# Swapping side chains in a minibinder against very-short-patch-repair endonuclease

The target is the very-short-patch-repair endonuclease from Flavobacteriaceae.

Target sequence: MHGEAKSDKFAFAEYLRKNATPEETKLWEYLKQRPKGYKFRRQHPFNDYILDFYCHRAKLSIEIDGPIHSTQKQYDKDRTSVINEYGISEIRFSNEEIRTNFRKVKETIIATITSITKNHSL

Starting minibinder: MSKRLIELLELRKRYRRFLAMLQVYYEREMSKPESERDKEYVEFLEKSIARFKRLIKEVEELIKKEAAQ

Predicted starting complex, target first:
């Protein structure tokens, strides 16, 4: 069990480093600092999907939309419907929002966490 | 190799990757003192891991059947 388990963990960690876009890296550098004490995890499996950034305590998924995303609206609609059935809230940012308006991105994340933890519906 | 067999092999690879990802997060959580663990998150991970272990077994049986043709 030692060699196979270590190889899988190493491959997963290498995947996270090698496959991050600049925008994913920028957002992660903020999220890894646990804003308001909330822990996010990258590339988190959920059901048949992988969530870009997931906080279990807040039941919050944060997704970064790529250029191809705008042409796959039905797939994303189905995905959002599934995660909402499990009580997971989703917010999405474009690469442009991350690059050019990151202050607003951070404000939106904090407002969403605050709203969820006050037991308000989203 | 048949198209169906190729598809099943790719599905097994995907499920194994999901399982490995979940196991990393599970091991990290379980490495914490019990008082620091998120019990709801541990339960979520355990259910997800069990689901993917079951899915992998099912795909492996389908692979055996397809390879036997």

All structures and effects on binding described here are predicted by computation, and none has been measured.

## Step 1: Y25F

With Y25F, in the binder's first helix, the modelled interaction gets stronger. The tyrosine lies against target R41 and H44 and forms a hydrogen bond to the backbone of R42. Phenylalanine gives up that bond, keeps the contacts with R41 and H44, and also meets target Q43 and P45. Without its hydroxyl, the ring appears free to settle more fully against this stretch of the target. The Y25F design becomes the current lead.

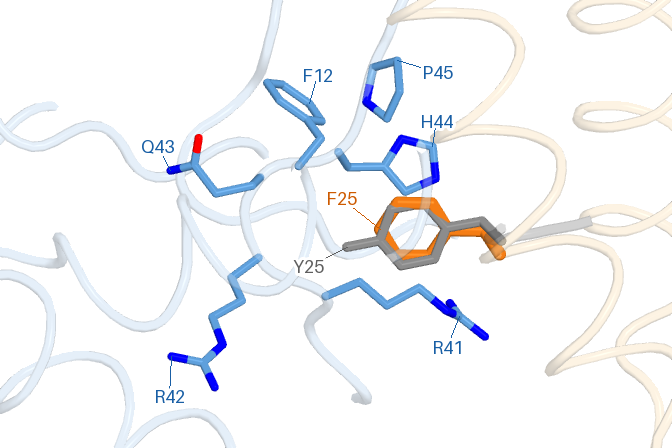
Y25F, with the old side chain in gray, the new one in orange, and target F12, R41, R42, Q43, H44 and P45 in blue. Only one of the repeated predictions is pictured each time, with dashes for its possible hydrogen bonds; the text goes by what most predictions agree on, which may be fewer bonds.

## Step 2: L45K

The swap L45K, in the second helix, ranks far lower than the current lead and is dropped. The leucine only grazes target H44, yet with lysine in its place the prediction finds no reliable binding arrangement. So faint a contact does not explain the loss. The leucine may help hold the binder's helices together, a job poorly suited to a charged side chain.

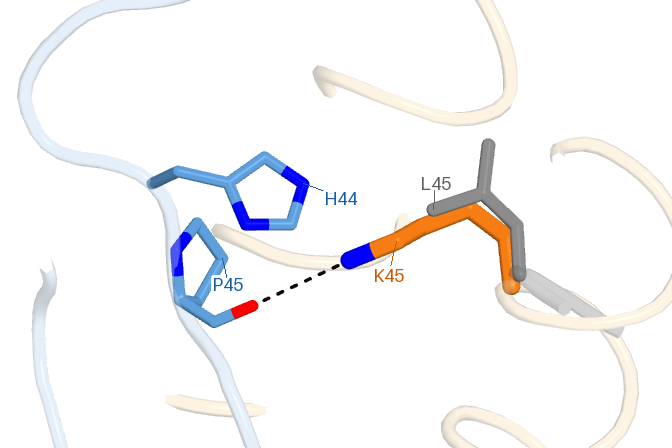
L45K beside target H44 and P45.

## Step 3: F44Y

F44Y adds a hydroxyl to a ring on the second helix, and the variant is predicted to bind worse. Both rings rest on target H44, F46 and H56, so the contacts alone do not account for the difference. One possibility is that the hydroxyl loses access to water without finding a hydrogen-bond partner. The binder keeps F44.

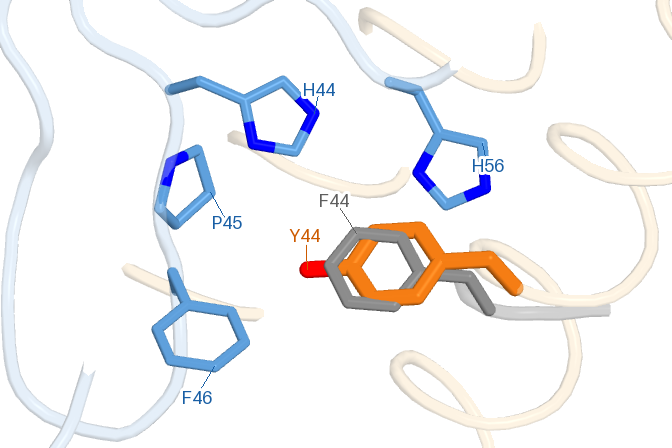
F44Y with target H44, P45, F46 and H56.

## Step 4: F44L

At the same position, F44L comes out far behind in the prediction. Phenylalanine sits among the rings of target H44, F46 and H56, whereas the leucine variant cannot be placed on the target with any certainty. Hydrophobic character alone seems insufficient here, probably because a branched side chain lacks the broad, flat face that these rings favor. The swap is discarded.

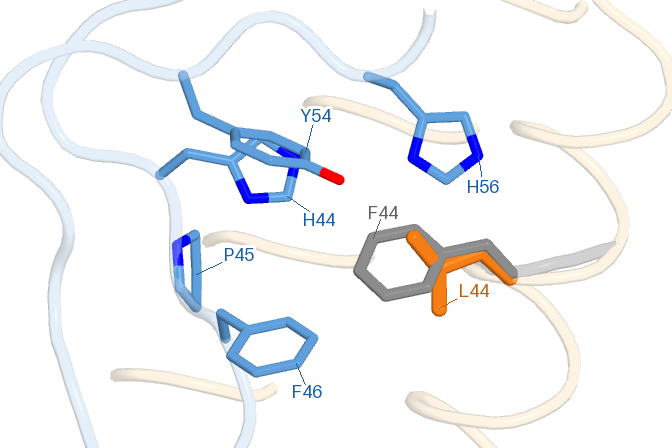
F44L laid onto the earlier design's pose, near target H44, P45, F46, Y54 and H56.

## Step 5: Y41I

The modelled interaction gets weaker with Y41I, also in the second helix. Binder Y41 hydrogen-bonds to target R41 and H44 while its ring presses against both and against H56. With isoleucine, the binder docks differently, and the new side chain meets target F12 and Y15 instead. This move suggests that the tyrosine helps fix the binder's orientation. The current lead stands.

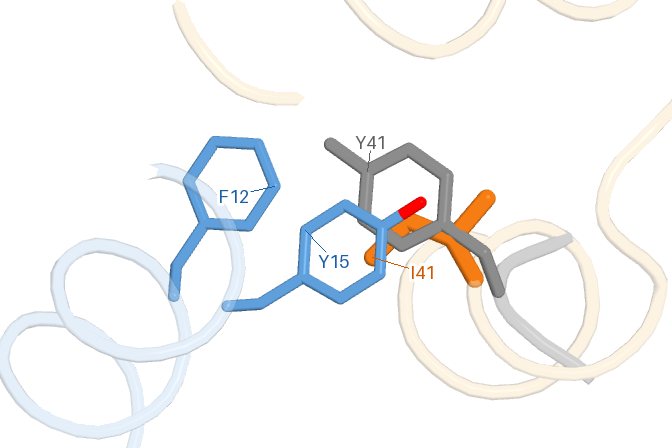
Y41I near target F12 and Y15, with the old binder laid onto the new pose.

## Step 6: F52W

F52W enlarges a ring farther along the second helix, and the design ranks lower. Phenylalanine only brushes target N47 and D48, while tryptophan makes firmer contact with N47. The contacts offer no clear cause for the decline, although a bulky indole may be awkward to accommodate beside these polar residues. Binder F52 stays.

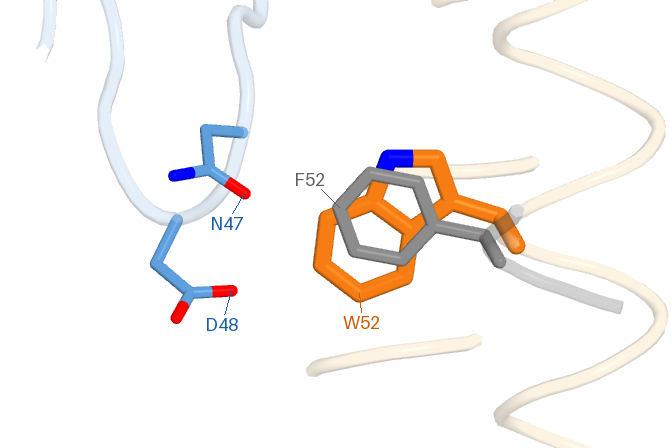
F52W next to target N47 and D48.

## Step 7: E29L

A variant carrying E29L, in the first helix, is predicted to bind far worse. The glutamate forms a salt bridge with target R41, and with leucine no dependable complex emerges. Leucine cannot pair with the arginine's positive charge, so the lost bridge is a likely cause, perhaps aggravated by the positive K32 nearby on the binder. The glutamate is retained.

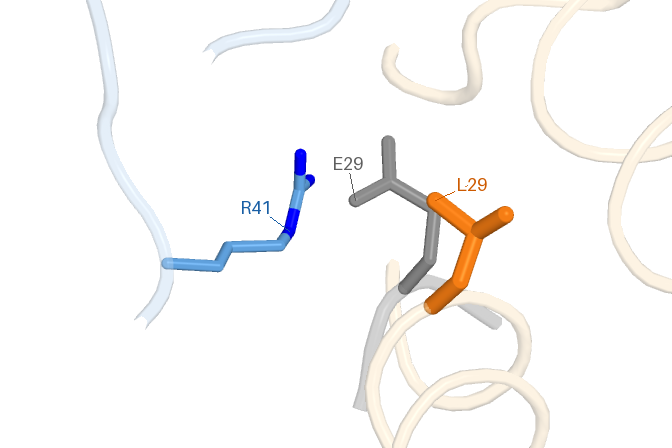
E29L and target R41.

## Step 8: Y15K

Y15K, in the binder's first helix, leaves the ranking about the same. The tyrosine makes only glancing contact with target D48, and lysine replaces this with a salt bridge. The new pair may add little because exposed charges are already well served by water, or because binder R51 pairs with that aspartate in the starting design. The swap is not carried forward.

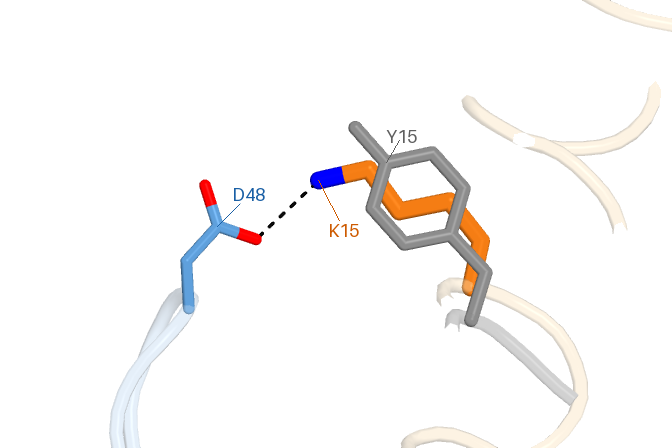
Y15K beside target D48.

## Step 9: L22Y

L22Y, in the first helix, comes out ahead in the prediction. Leucine rests against target P45; tyrosine preserves that contact and adds hydrogen bonds to the backbone of target F46 and N47. Elsewhere, binder A20 gains contact with target D8, and binder V24 and F25 with target F12.

Tyrosine plausibly suits the site because its ring can cover the proline while its hydroxyl reaches polar backbone groups. The current lead is now L22Y/Y25F.

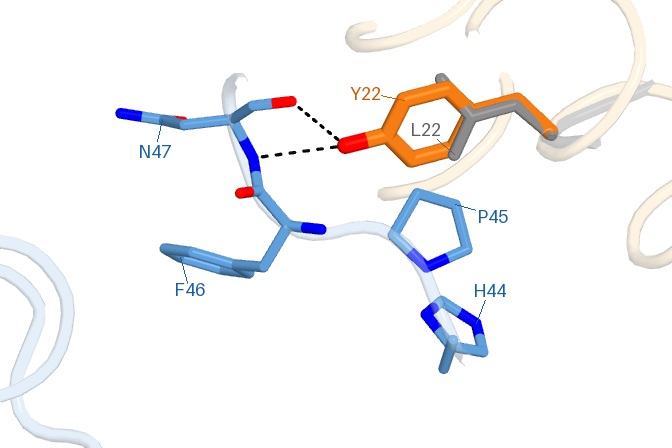
L22Y with target H44, P45, F46 and N47.

## Step 10: F25H

After F25H, the modelled interaction gets much weaker. In the current lead, binder F25 lies against target F12, R41, H44 and P45. The histidine variant adopts another binding arrangement, in which this position meets target F12 and L16. Histidine is aromatic but smaller and more polar, which suggests that the site needs a large nonpolar ring surface. F25 remains in the binder.

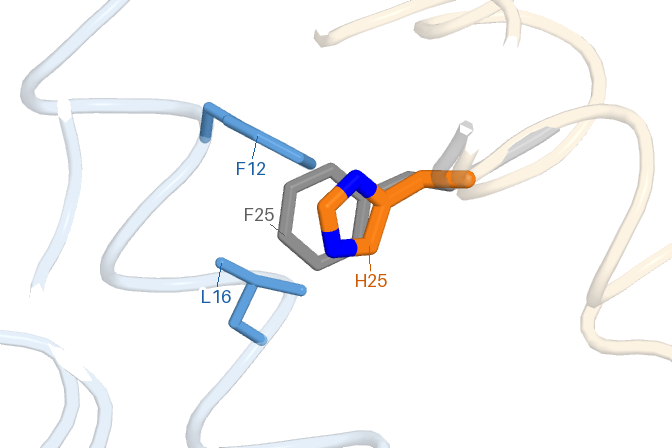
F25H near target F12 and L16, with the old binder laid onto the new pose.

## Step 11: Y41I

Y41I, now made in the L22Y/Y25F design, ranks far lower and is again set aside. Isoleucine can reproduce neither the tyrosine's hydrogen bonds to target R41 and H44 nor its ring contact with H56, and this time no convincing placement is found. The added hydrogen bonds from binder Y22 apparently cannot make up for the loss.

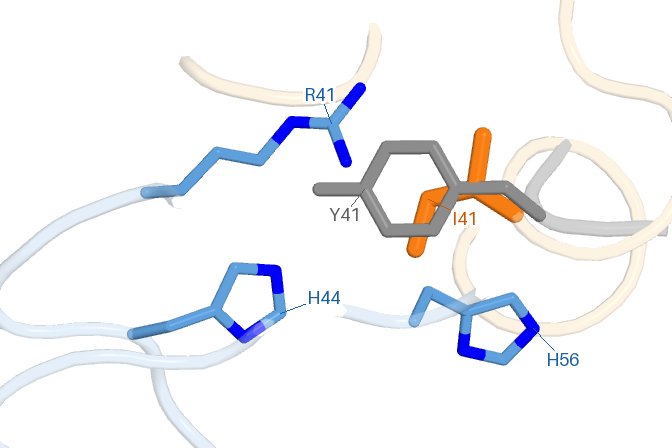
Y41I laid onto the earlier design's pose, with target R41, H44 and H56.

## Step 12: F44K

With F44K, the binder is predicted to bind far worse. The ring that meets target H44, F46 and H56 gives way to a flexible, charged chain, and the model settles on no trustworthy complex. The charge may be unwelcome near target K59, but uncharged leucine also fares badly, so loss of the ring is the simpler explanation. The current lead is unchanged.

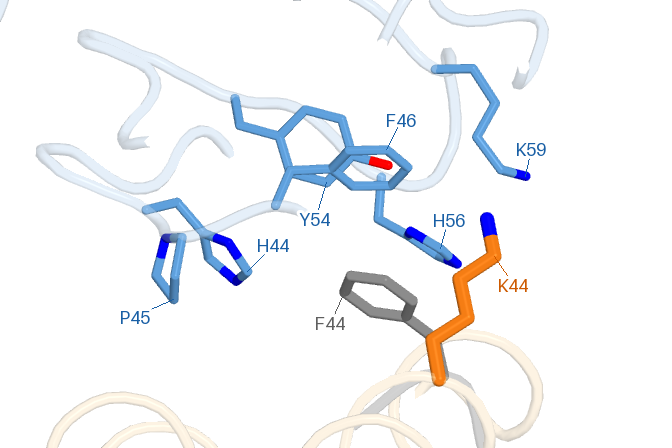
F44K laid onto the earlier design's pose, among target H44, P45, F46, Y54, H56 and K59.

## Step 13: F25Q

F25Q falls far behind in the prediction and is not kept. Where phenylalanine spans target F12, R41, H44 and P45, glutamine holds only H44. Binder A20 also loses target D8, binder V24 moves from target F12 to F10, and binder R28 comes near the similarly charged target R17. As with histidine, a polar replacement seems unable to seat this part of the helix as the phenyl ring does.

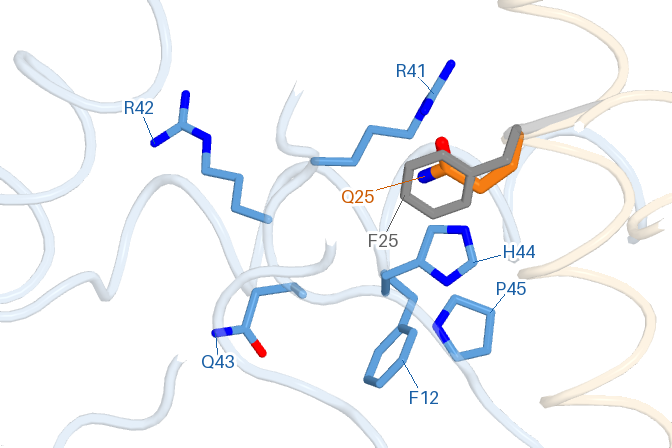
F25Q with target F12, R41, R42, Q43, H44 and P45.

## Step 14: F44T

The F44T variant ranks far below the current lead. Threonine just skims target H56 and loses the phenylalanine's contacts with target H44 and F46, probably because it is too short to reach them. Leucine, lysine and threonine all cost more than tyrosine at this position, which points to a need for an aromatic ring. The binder again keeps F44.

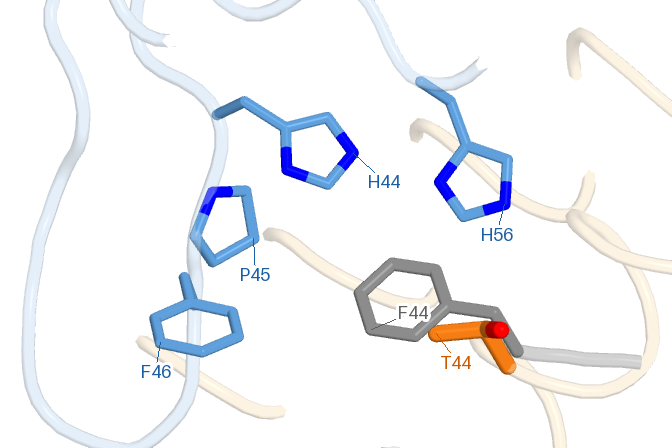
F44T beside target H44, P45, F46 and H56.

## Step 15: K32L

K32L, in the loop after the first helix, is predicted to bind better. The lysine sits close to target R34, K39 and R41, all positively charged like itself. Leucine makes only light contact with K39, so the gain most likely comes from relieving repulsion, with little owed to new packing. The swap is kept, making L22Y/Y25F/K32L the current lead.

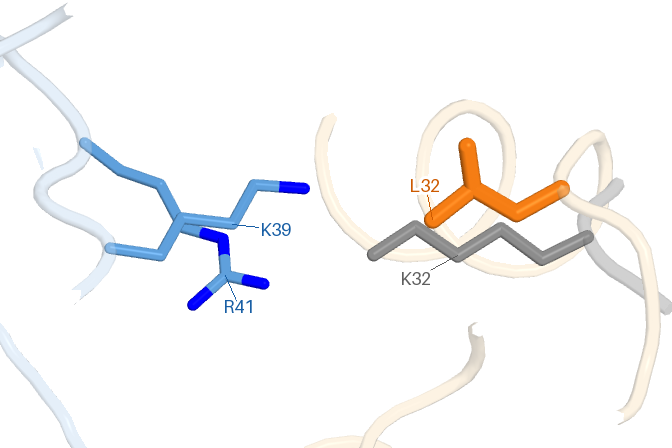
K32L near target K39 and R41.

## Step 16: Y41L

Y41L makes the modelled interaction much weaker. Tyrosine lies against target R41, H44 and H56 and hydrogen-bonds to R41 and H44, while the leucine variant has no well-defined position on the target. Together with the isoleucine results, this implies that aliphatic bulk cannot stand in for tyrosine, although neither swap separates the ring's role from the hydroxyl's. Binder Y41 stays.

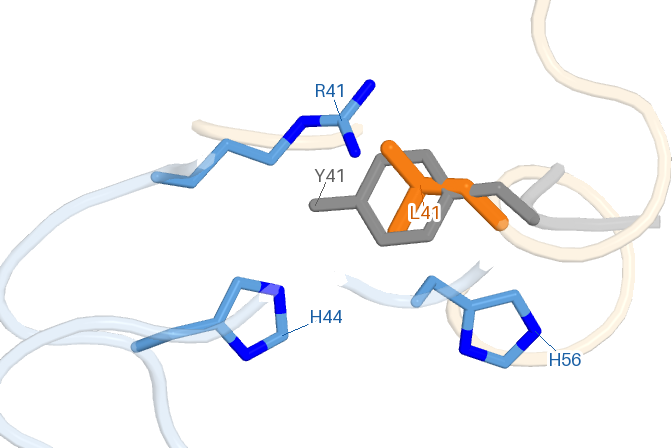
Y41L laid onto the earlier design's pose, with target R41, H44 and H56.

## Step 17: F18N

With F18N, in the first helix, the design comes out behind in the prediction. Phenylalanine covers target P45, D48, Y49 and I50, whereas asparagine offers only a hydrogen bond to D48, and the binder shifts. Binder R14 trades its bond to the backbone of D48 for a salt bridge with that residue, and binder R17 gains contact with target D8 and F12. Meanwhile, binder F25 loses target F12 and R41.

The new contacts apparently fail to repay the loss of ring packing on a largely nonpolar patch. The swap is dropped.

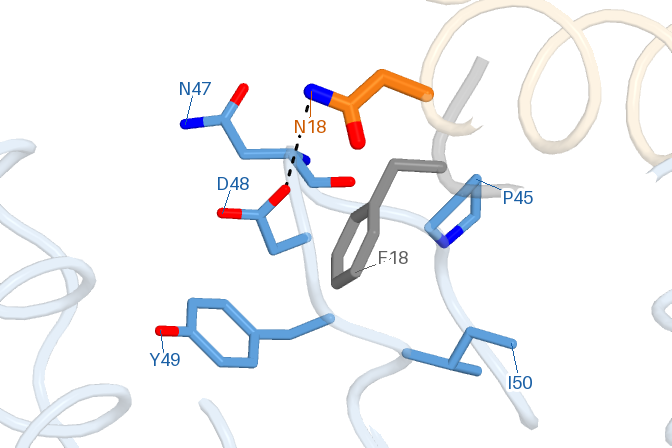
F18N with target P45, N47, D48, Y49 and I50.

## Step 18: F52I

F52I ranks about level with the current lead. The phenylalanine now rests on target N47, while isoleucine makes no lasting contact with the target. The hydrogen bond from binder Y41 to target R41 also disappears. Neither interaction seems essential, since both can go at little predicted cost. The swap is not adopted.

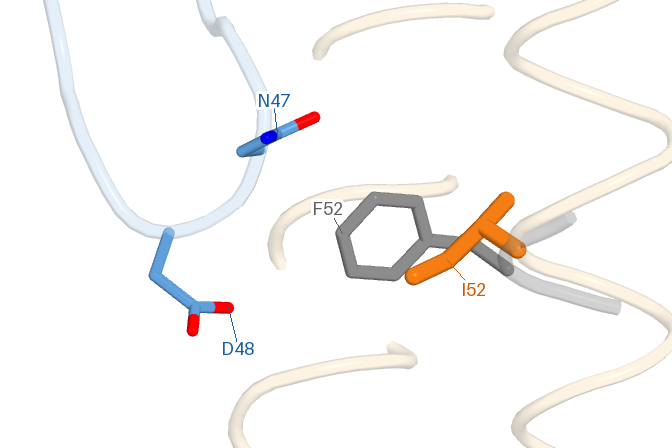
F52I next to target N47 and D48.

## Step 19: R16Q

Predicted binding is essentially unchanged by R16Q, in the first helix. The arginine's salt bridge with target E4 is lost, glutamine finds no consistent partner, and binder R28 approaches the positive target R17. The bridge probably contributes little, perhaps because it is exposed to water. The current lead keeps its arginine.

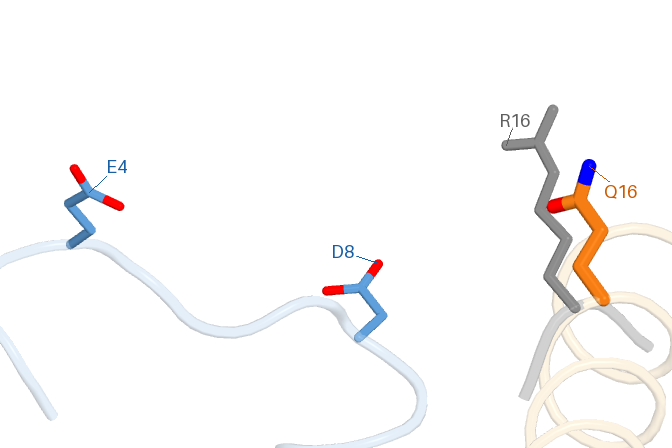
R16Q near target E4 and D8.

## The resulting design

The best design overall is L22Y/Y25F/K32L, reached in step 15. It ranks far higher than the starting minibinder, and its interface is predicted with confidence.

Final sequence: MSKRLIELLELRKRYRRFLAMYQVFYEREMSLPESERDKEYVEFLEKSIARFKRLIKEVEELIKKEAAQ

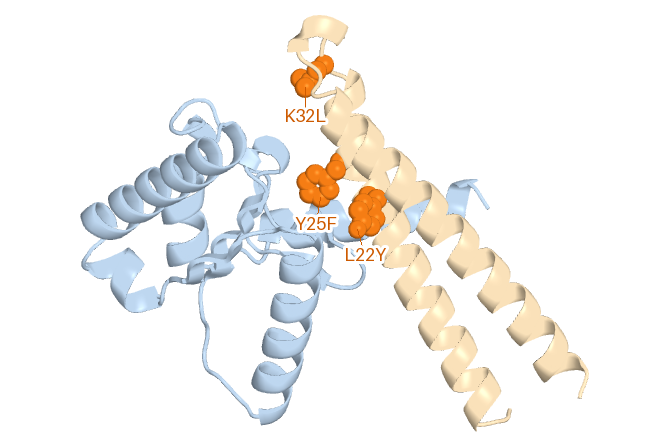
The whole final complex, with the target in pale blue, the binder in pale orange, and the side chains changed by L22Y/Y25F/K32L as orange spheres.

## What this target wants from a binder

The predictions favor aromatic side chains arranged along the target segment from R41 to I50. On the binder's first helix, F18 covers the patch around target P45, Y49 and I50, and F25 spans target F12, R41, Q43, H44 and P45. On the second helix, binder F44 meets the rings of target H44, F46 and H56. Phenylalanine ranks highest of the residues tried at each of these positions. Smaller polar side chains are best avoided at all of them, as is leucine at position 44.

Tyrosine is favored at binder position 22, where it reaches the target backbone around N47, and at position 41, where it engages target R41, H44 and H56. The aliphatic residues tried at these sites rank lower. A hydroxyl has to be judged site by site, since positions 25 and 44 do better without one.

Near the target's positive K39 and R41, the predictions favor glutamate at binder position 29 and neutral leucine over lysine at position 32. They also favor keeping binder L45 over lysine, despite its slight contact, and avoiding tryptophan at position 52. Salt bridges from binder positions 15 and 16 make little predicted difference. The modelled interface rests mainly on well-seated rings at positions 18, 22, 25, 41 and 44, supported by an acid at 29 and the absence of a positive charge at 32.